Side-chain swaps in a nanobody against a Faecalicoccus tail assembly chaperone

The surface covered by the nanobody was a stretch of helices and an adjoining loop, where hydrophobic side chains lay among charged ones. It belonged to our target, a tail assembly chaperone from Faecalicoccus.

Target sequence: MKAIELTINGEVYKLVAGFGFLREINSKAKVQLDDIKQEKKVGMTLYFASLIDGDVEALADVIDMLNKGQTPRLKRSDVEDYIVDDDTDIDALFKTVIDFLSQANVSKKAMETLRGTMDQSKANQ

Starting binder: QVQLQESGGGLVQPGGSLRLSCAASGSILSFGVMGWYRQPPGKQREWVATIIVTGNTYYADSVKGRFAISRDNAKNTVYLQMNDLKPEDTAVYYCNATRVYSTSWGQGTQVTVSS

Predicted complex (target, then binder):
Amino acid sequence: MKAIELTINGEVYKLVAGFGFLREINSKAKVQLDDIKQEKKVGMTLYFASLIDGDVEALADVIDMLNKGQTPRLKRSDVEDYIVDDDTDIDALFKTVIDFLSQANVSKKAMETLRGTMDQSKANQ
Amino acid sequence: QVQLQESGGGLVQPGGSLRLSCAASGSILSFGVMGWYRQPPGKQREWVATIIVTGNTYYADSVKGRFAISRDNAKNTVYLQMNDLKPEDTAVYYCNATRVYSTSWGQGTQVTVSS
């Protein structure tokens, strides 16, 4: 299982991209997309599109889900405070999370497809 | 906030075709899911079609084979091609765009199928 470490306020937290993460991210998106009668799970696509677009709420949610089940457990409020802190390199934080998801087996194919679609759209502008 | 505006509705005879457009006031790239819904006279709004940013499409059984949804990210527009129209397709058609924390809806465009 692939994992990385994230340091927030001097504490080291483990981020793990496993099947637990996969099930949770898809469960959250399924609730928000109940209108689709198909049994497709679009949660990674929905969250990753927001993450790549620079949505800090999506960043906080994804970090929280990646740390779920790990010790120490990151408080959601600590992630939010870290994100809003002016001293935080927010671009580096986005890059760390996006690069991890682009390399992790459970998420890399979804990330590759989405980034290819977004890059192609920018080129056509 | 992205604003959505539908167009292309009108009066058409059974068997005819219409193409609806849903123009966004800004980028639709972060809206991972976009779709069309319709509200027939005196009925609740019902799902018609969905397109995912990756290109996958899904349809209600009542419109499969007759309707085609597509998206043009460069033009920030989603389309609904409606063929072989029937009187039961008469409705106000709404587009929507969904990202993780919000859904945007258009104001709707009337489609009337009548002989």

All structures and outcomes here were computed rather than measured, and real binding may differ. Residues are numbered sequentially along each chain, not by an antibody scheme. Every swap was made in the binder, on the best sequence so far, which we will call the working design.

1. The first variant changed Ile52 to Leu in CDR2, and Thr98 to Val and Tyr101 to Gly in CDR3. Ile52 had grazed target Val42 and Thr45, Thr98 had rested on target Leu33, and Tyr101 had hydrogen-bonded to target Asp61 and the Glu57 backbone. With these swaps, the binder was predicted to outbind the starting design, and all three were kept. Leu52 settled against target Thr45, Val98 added target Gln32, and the binder's backbone at Arg99 and Gly101 hydrogen-bonded to that glutamine. A closer fit may have outweighed the lost tyrosine bonds, though no swap was tested alone.

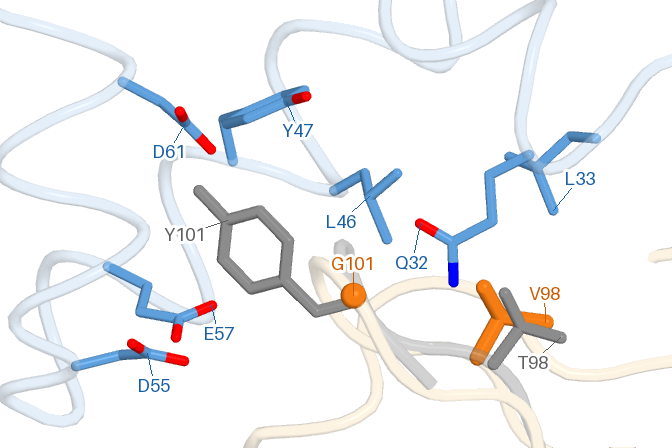
Tyr101 to Gly and Thr98 to Val near target Gln32, Leu33, Glu57 and Asp61, with old side chains gray, new ones orange and target residues blue. Each close-up shows one of several predicted models, with close polar atoms joined by dashes; the discussion ignores those that don't recur across predictions.

2. Next came Val100 to Leu in CDR3, where the valine sat among target Leu46, Tyr47, Ser50 and Ala58. The swap rendered the modelled binder less sticky, so valine stayed. Leucine held on to target Tyr47 and Ala58 but no longer nestled against Leu46 or Ser50, and binder Arg99 lost a salt bridge to target Asp53. The longer side chain probably fitted this hollow poorly.

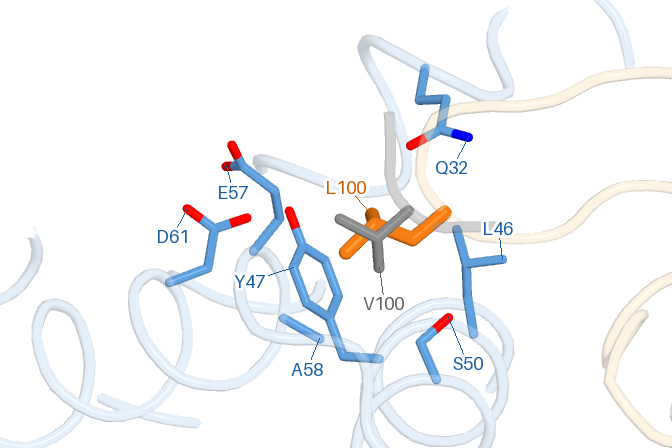
Val100 to Leu among target Leu46, Tyr47, Ser50 and Ala58.

3. This variant paired Ser30 to His in CDR1 with Ser102 to Arg in CDR3. Ser30 had touched target Asp53, and Ser102 had made a backbone hydrogen bond to target Gln32. Predicted recognition of the target improved, and the pair joined the working design. His30 added a hydrogen bond to the aspartate, while Arg102 simply kept the backbone bond. That made histidine the likelier contributor, although the two were never separated.

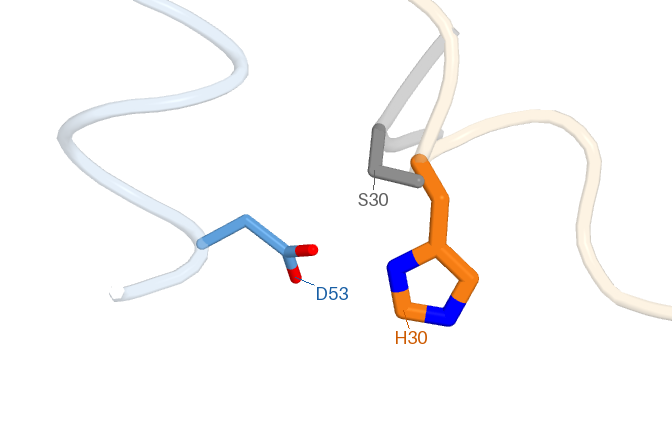
Ser30 to His beside target Asp53.

4. Gly101 to Arg replaced a residue whose contact was a backbone hydrogen bond to target Gln32. This sequence was computed to bind about as tightly as before, and glycine remained. Arginine kept that bond and formed salt bridges with target Glu57 and Asp61, but also approached target Lys28 and Arg76. Attraction and repulsion may have cancelled.

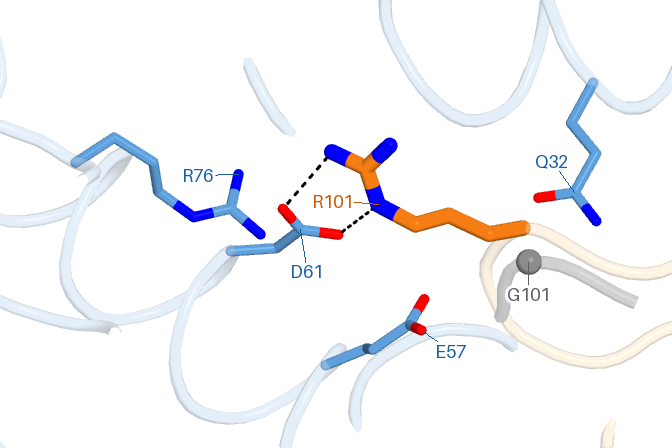
Gly101 to Arg with target Gln32, Glu57, Asp61 and Arg76.

5. In CDR1, Gly32 to Pro altered a position that only brushed target Thr45, Leu46 and Ala49. With proline in place, the binder was expected to outbind the working design, and the swap was carried forward. The ring pressed against all three helical residues. Filling that space, and perhaps stiffening the loop, seemed to outweigh losses elsewhere, including binder Val100's backbone bond to target Ser50.

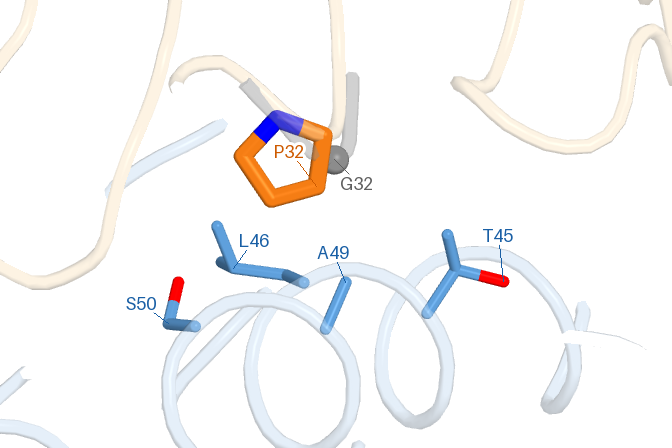
Gly32 to Pro against target Thr45, Leu46 and Ala49.

6. Val53 to Gln in CDR2 came with Arg99 to Lys in CDR3. Val53 had lightly touched target Thr45, Ala49, Leu114 and Thr117, while Arg99 had a salt bridge to target Asp55. The pair made the binder less sticky in the prediction and was dropped. Gln53 remained loosely engaged, and Lys99 kept its backbone bond but lost the bridge. Losing arginine's reach plausibly mattered, despite a new bridge from the binder's own Asp61 to target Lys37.

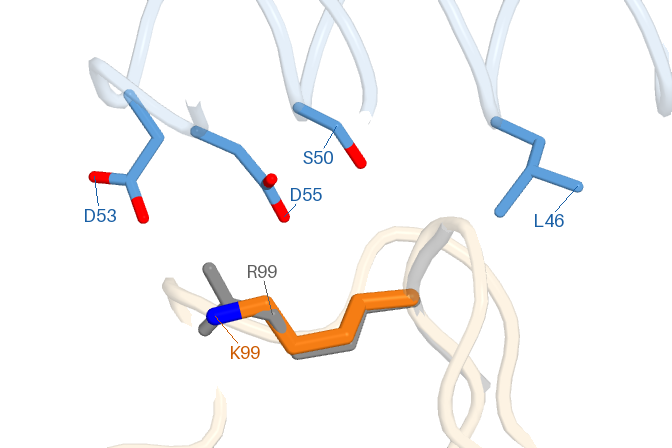
Arg99 to Lys near target Asp53 and Asp55.

7. Tyr58 to Asp replaced a CDR2 ring lying on target Glu39 and Val42. Predicted recognition was about equal to that of the working design, which kept its tyrosine. Aspartate found no lasting partner, suggesting that the ring's contacts had contributed little.

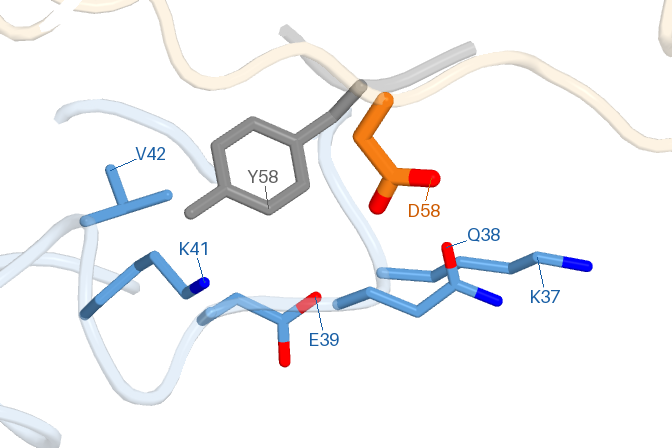
Tyr58 to Asp near target Glu39 and Val42.

8. Val53 to Ile, at the loosely engaged CDR2 site, accompanied Thr103 to Asn in CDR3, where threonine hydrogen-bonded to target Gln32. The modelled tightness of binding was essentially unchanged, and neither swap was adopted. Ile53 still only skimmed the target, now including Met118, and Asn103 bonded to the backbone of target Gln32. Both apparently did much the same job as their predecessors.

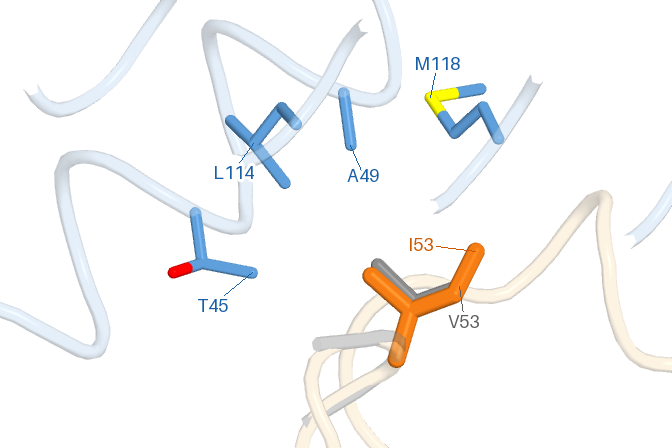
Val53 to Ile among target Thr45, Ala49, Leu114 and Met118.

9. Leu52 to Met, Val100 to Gln and Gly101 to Arg arrived together. Leu52 had leaned on target Val42 and Thr45, Val100 had filled its hollow, and Gly101 had bonded to target Gln32. So altered, the binder was predicted to fall far short of the working design. Met52 kept leucine's partners, but Gln100 lost target Leu46 and Ser50, and both it and Arg101 engaged target Asp61. A polar amide in a largely hydrophobic hollow was the likeliest cause, though it was not tested alone.

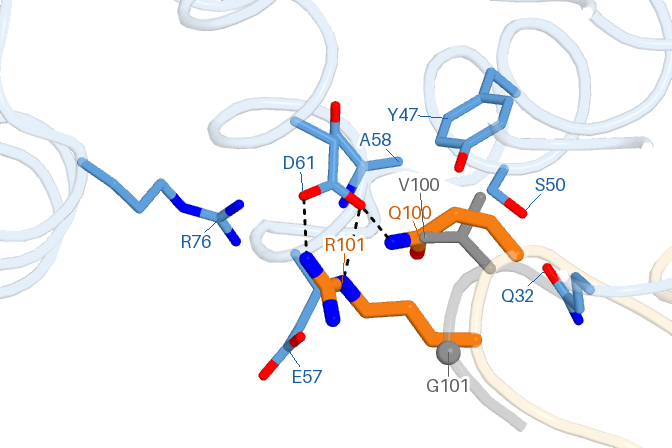
Val100 to Gln and Gly101 to Arg near target Tyr47, Ser50, Asp61 and Arg76.

10. Leu29 to His in CDR1 was combined with Leu52 to Tyr. The first leucine had touched target Ser121, the second target Val42 and Thr45. These swaps left the modelled binder far less sticky and were discarded. His29 moved to target Asp53, and although Tyr52 kept the old partners, binder Val33, Thr50 and Tyr58 lost target Leu46, Ile36 and Val42, respectively. The bulky ring may have pushed its neighbors away while CDR1 shifted.

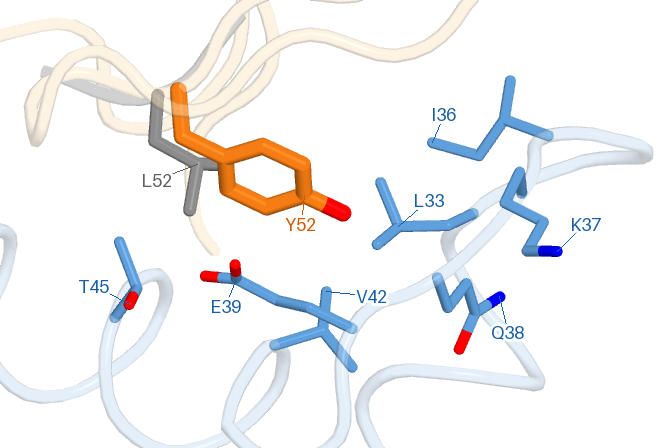
Leu52 to Tyr with target Ile36, Val42 and Thr45.

11. Leu29 to His returned, now with Thr50 to Val in CDR2. The old residues had contacted target Ser121 and Ile36, respectively. Predicted recognition was poorer, and the working design stood. Val50 preserved its contact, but His29 again turned to target Asp53, and binder Val33 again lost target Leu46. The repeated pattern suggested that histidine displaced CDR1.

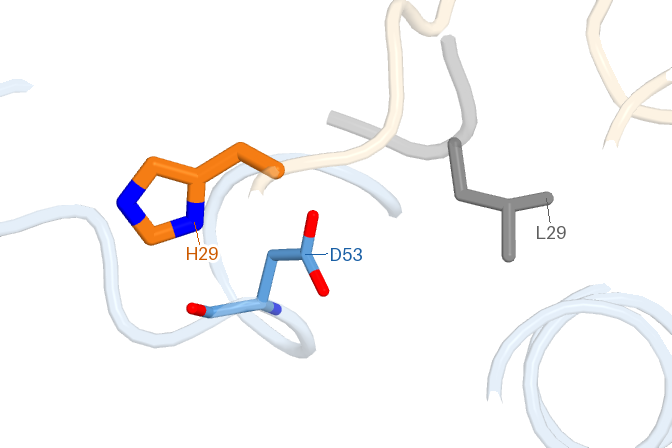
Leu29 to His beside target Asp53, with the old binder laid onto the new pose.

12. Leu29 to Tyr and Pro32 to Trp changed the residues resting on target Ser121 and on target Thr45, Leu46 and Ala49. This sequence was computed to bind far more loosely and was set aside. Tyr29 met target Asp53, Met118 and Lys122, while Trp32 gave up target Thr45 and Leu46 and reached Asp53. Tryptophan was probably too large for proline's niche, though tyrosine may have shared the blame.

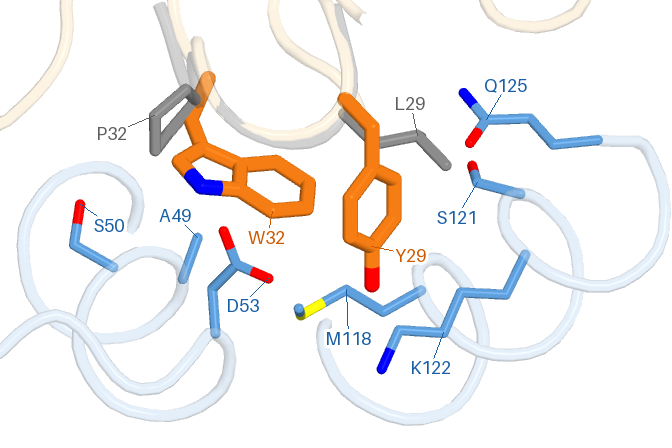
Pro32 to Trp and Leu29 to Tyr near target Ala49, Asp53, Met118 and Ser121.

13. Thr50 to Phe enlarged a side chain touching Ile36 in the target's loop. With phenylalanine in place, the binder was predicted roughly to match the working design, so threonine stayed. The ring added target Leu33, and framework residues Tyr37 and Trp47 of the binder gained contacts too. The contacts did not explain the lack of benefit.

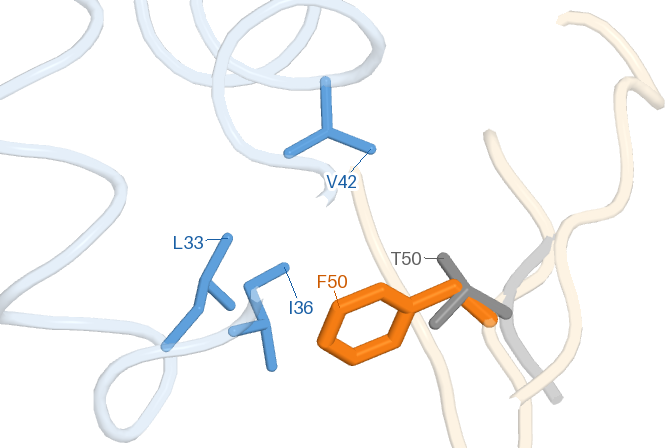
Thr50 to Phe beside target Leu33, Ile36 and Val42.

14. Ser27 to Thr in CDR1 was tried with Tyr58 to Val. Serine had grazed target Gln125, and tyrosine had covered target Glu39 and Val42. The pair made the modelled binder neither clearly more nor less sticky and was not kept. Thr27 stayed peripheral, and Val58 retained only the glutamate, again suggesting a tolerant position.

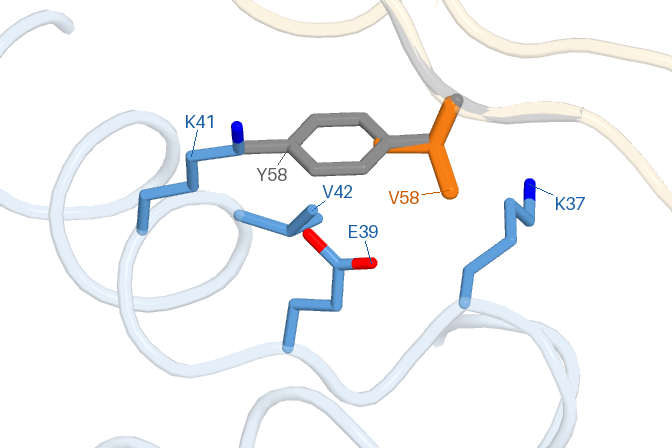
Tyr58 to Val near target Glu39 and Val42.

15. Val100 to Leu was revisited, with valine now touching target Leu46, Tyr47, Ser50, Glu57 and Ala58. Predicted recognition was poorer than in the working design, which remained unchanged. Leucine lost target Ser50 and Glu57. The same outcome in two backgrounds implied that shape mattered here as well as hydrophobicity.

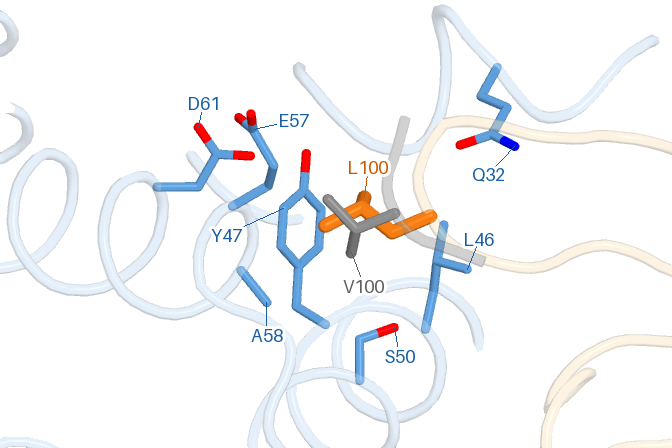
Val100 to Leu among target Leu46, Tyr47, Ser50, Glu57 and Ala58.

16. Val53 to Ile was joined with Gly101 to Arg. Valine had skimmed the target's helices, and glycine had offered its backbone bond to target Gln32. This sequence was predicted to bind more tightly and became the working design. Ile53 added a light touch on target Met118, while Arg101 bridged to target Glu57 and Asp61 and lay against target Arg76 despite their like charges. Each swap had appeared in a neutral variant, so the gain may have depended on their pairing or on Pro32, absent when arginine was tried alone. The contacts did not settle which.

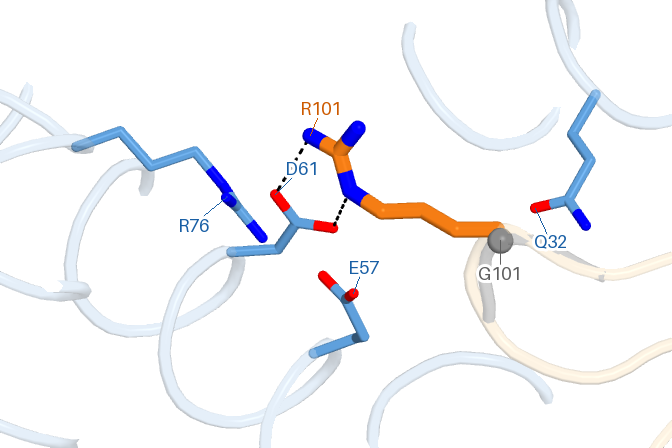
Gly101 to Arg with target Gln32, Glu57, Asp61 and Arg76.

That variant was the best overall, with a confidently modelled interface and predicted binding far better than at the start. It carried His30, Pro32, Leu52, Ile53, Val98, Arg101 and Arg102.

Final binder: QVQLQESGGGLVQPGGSLRLSCAASGSILHFPVMGWYRQPPGKQREWVATILITGNTYYADSVKGRFAISRDNAKNTVYLQMNDLKPEDTAVYYCNAVRVRRTSWGQGTQVTVSS

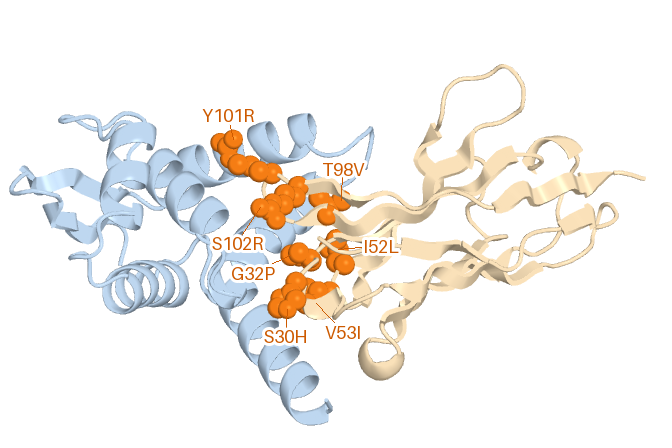
The whole final complex, with the target pale blue, the binder pale orange and side chains that differ from the start as orange spheres.

What, then, did this target want? The predictions favored compact hydrophobic side chains against its helices: binder Pro32 on target Thr45, Leu46 and Ala49, binder Leu52 on target Val42 and Thr45, and binder Val100 in the hollow around target Tyr47. They also favored a CDR3 backbone bonded to target Gln32, with binder Val98 on neighboring Leu33. Around this core, hydrogen-bond donors and positive charges suited the target's acids: binder His30 met Asp53, binder Arg99 met Asp55, and binder Arg101, whose value depended on context, met Glu57 and Asp61.

Binder positions 50 and 58 tolerated change without evident gain. The predictions argued most directly against a longer side chain at binder position 100. From combined swaps, and so less certainly, they also argued against a polar residue there, large aromatics at 32 or 52, and giving up Leu29 or Arg99.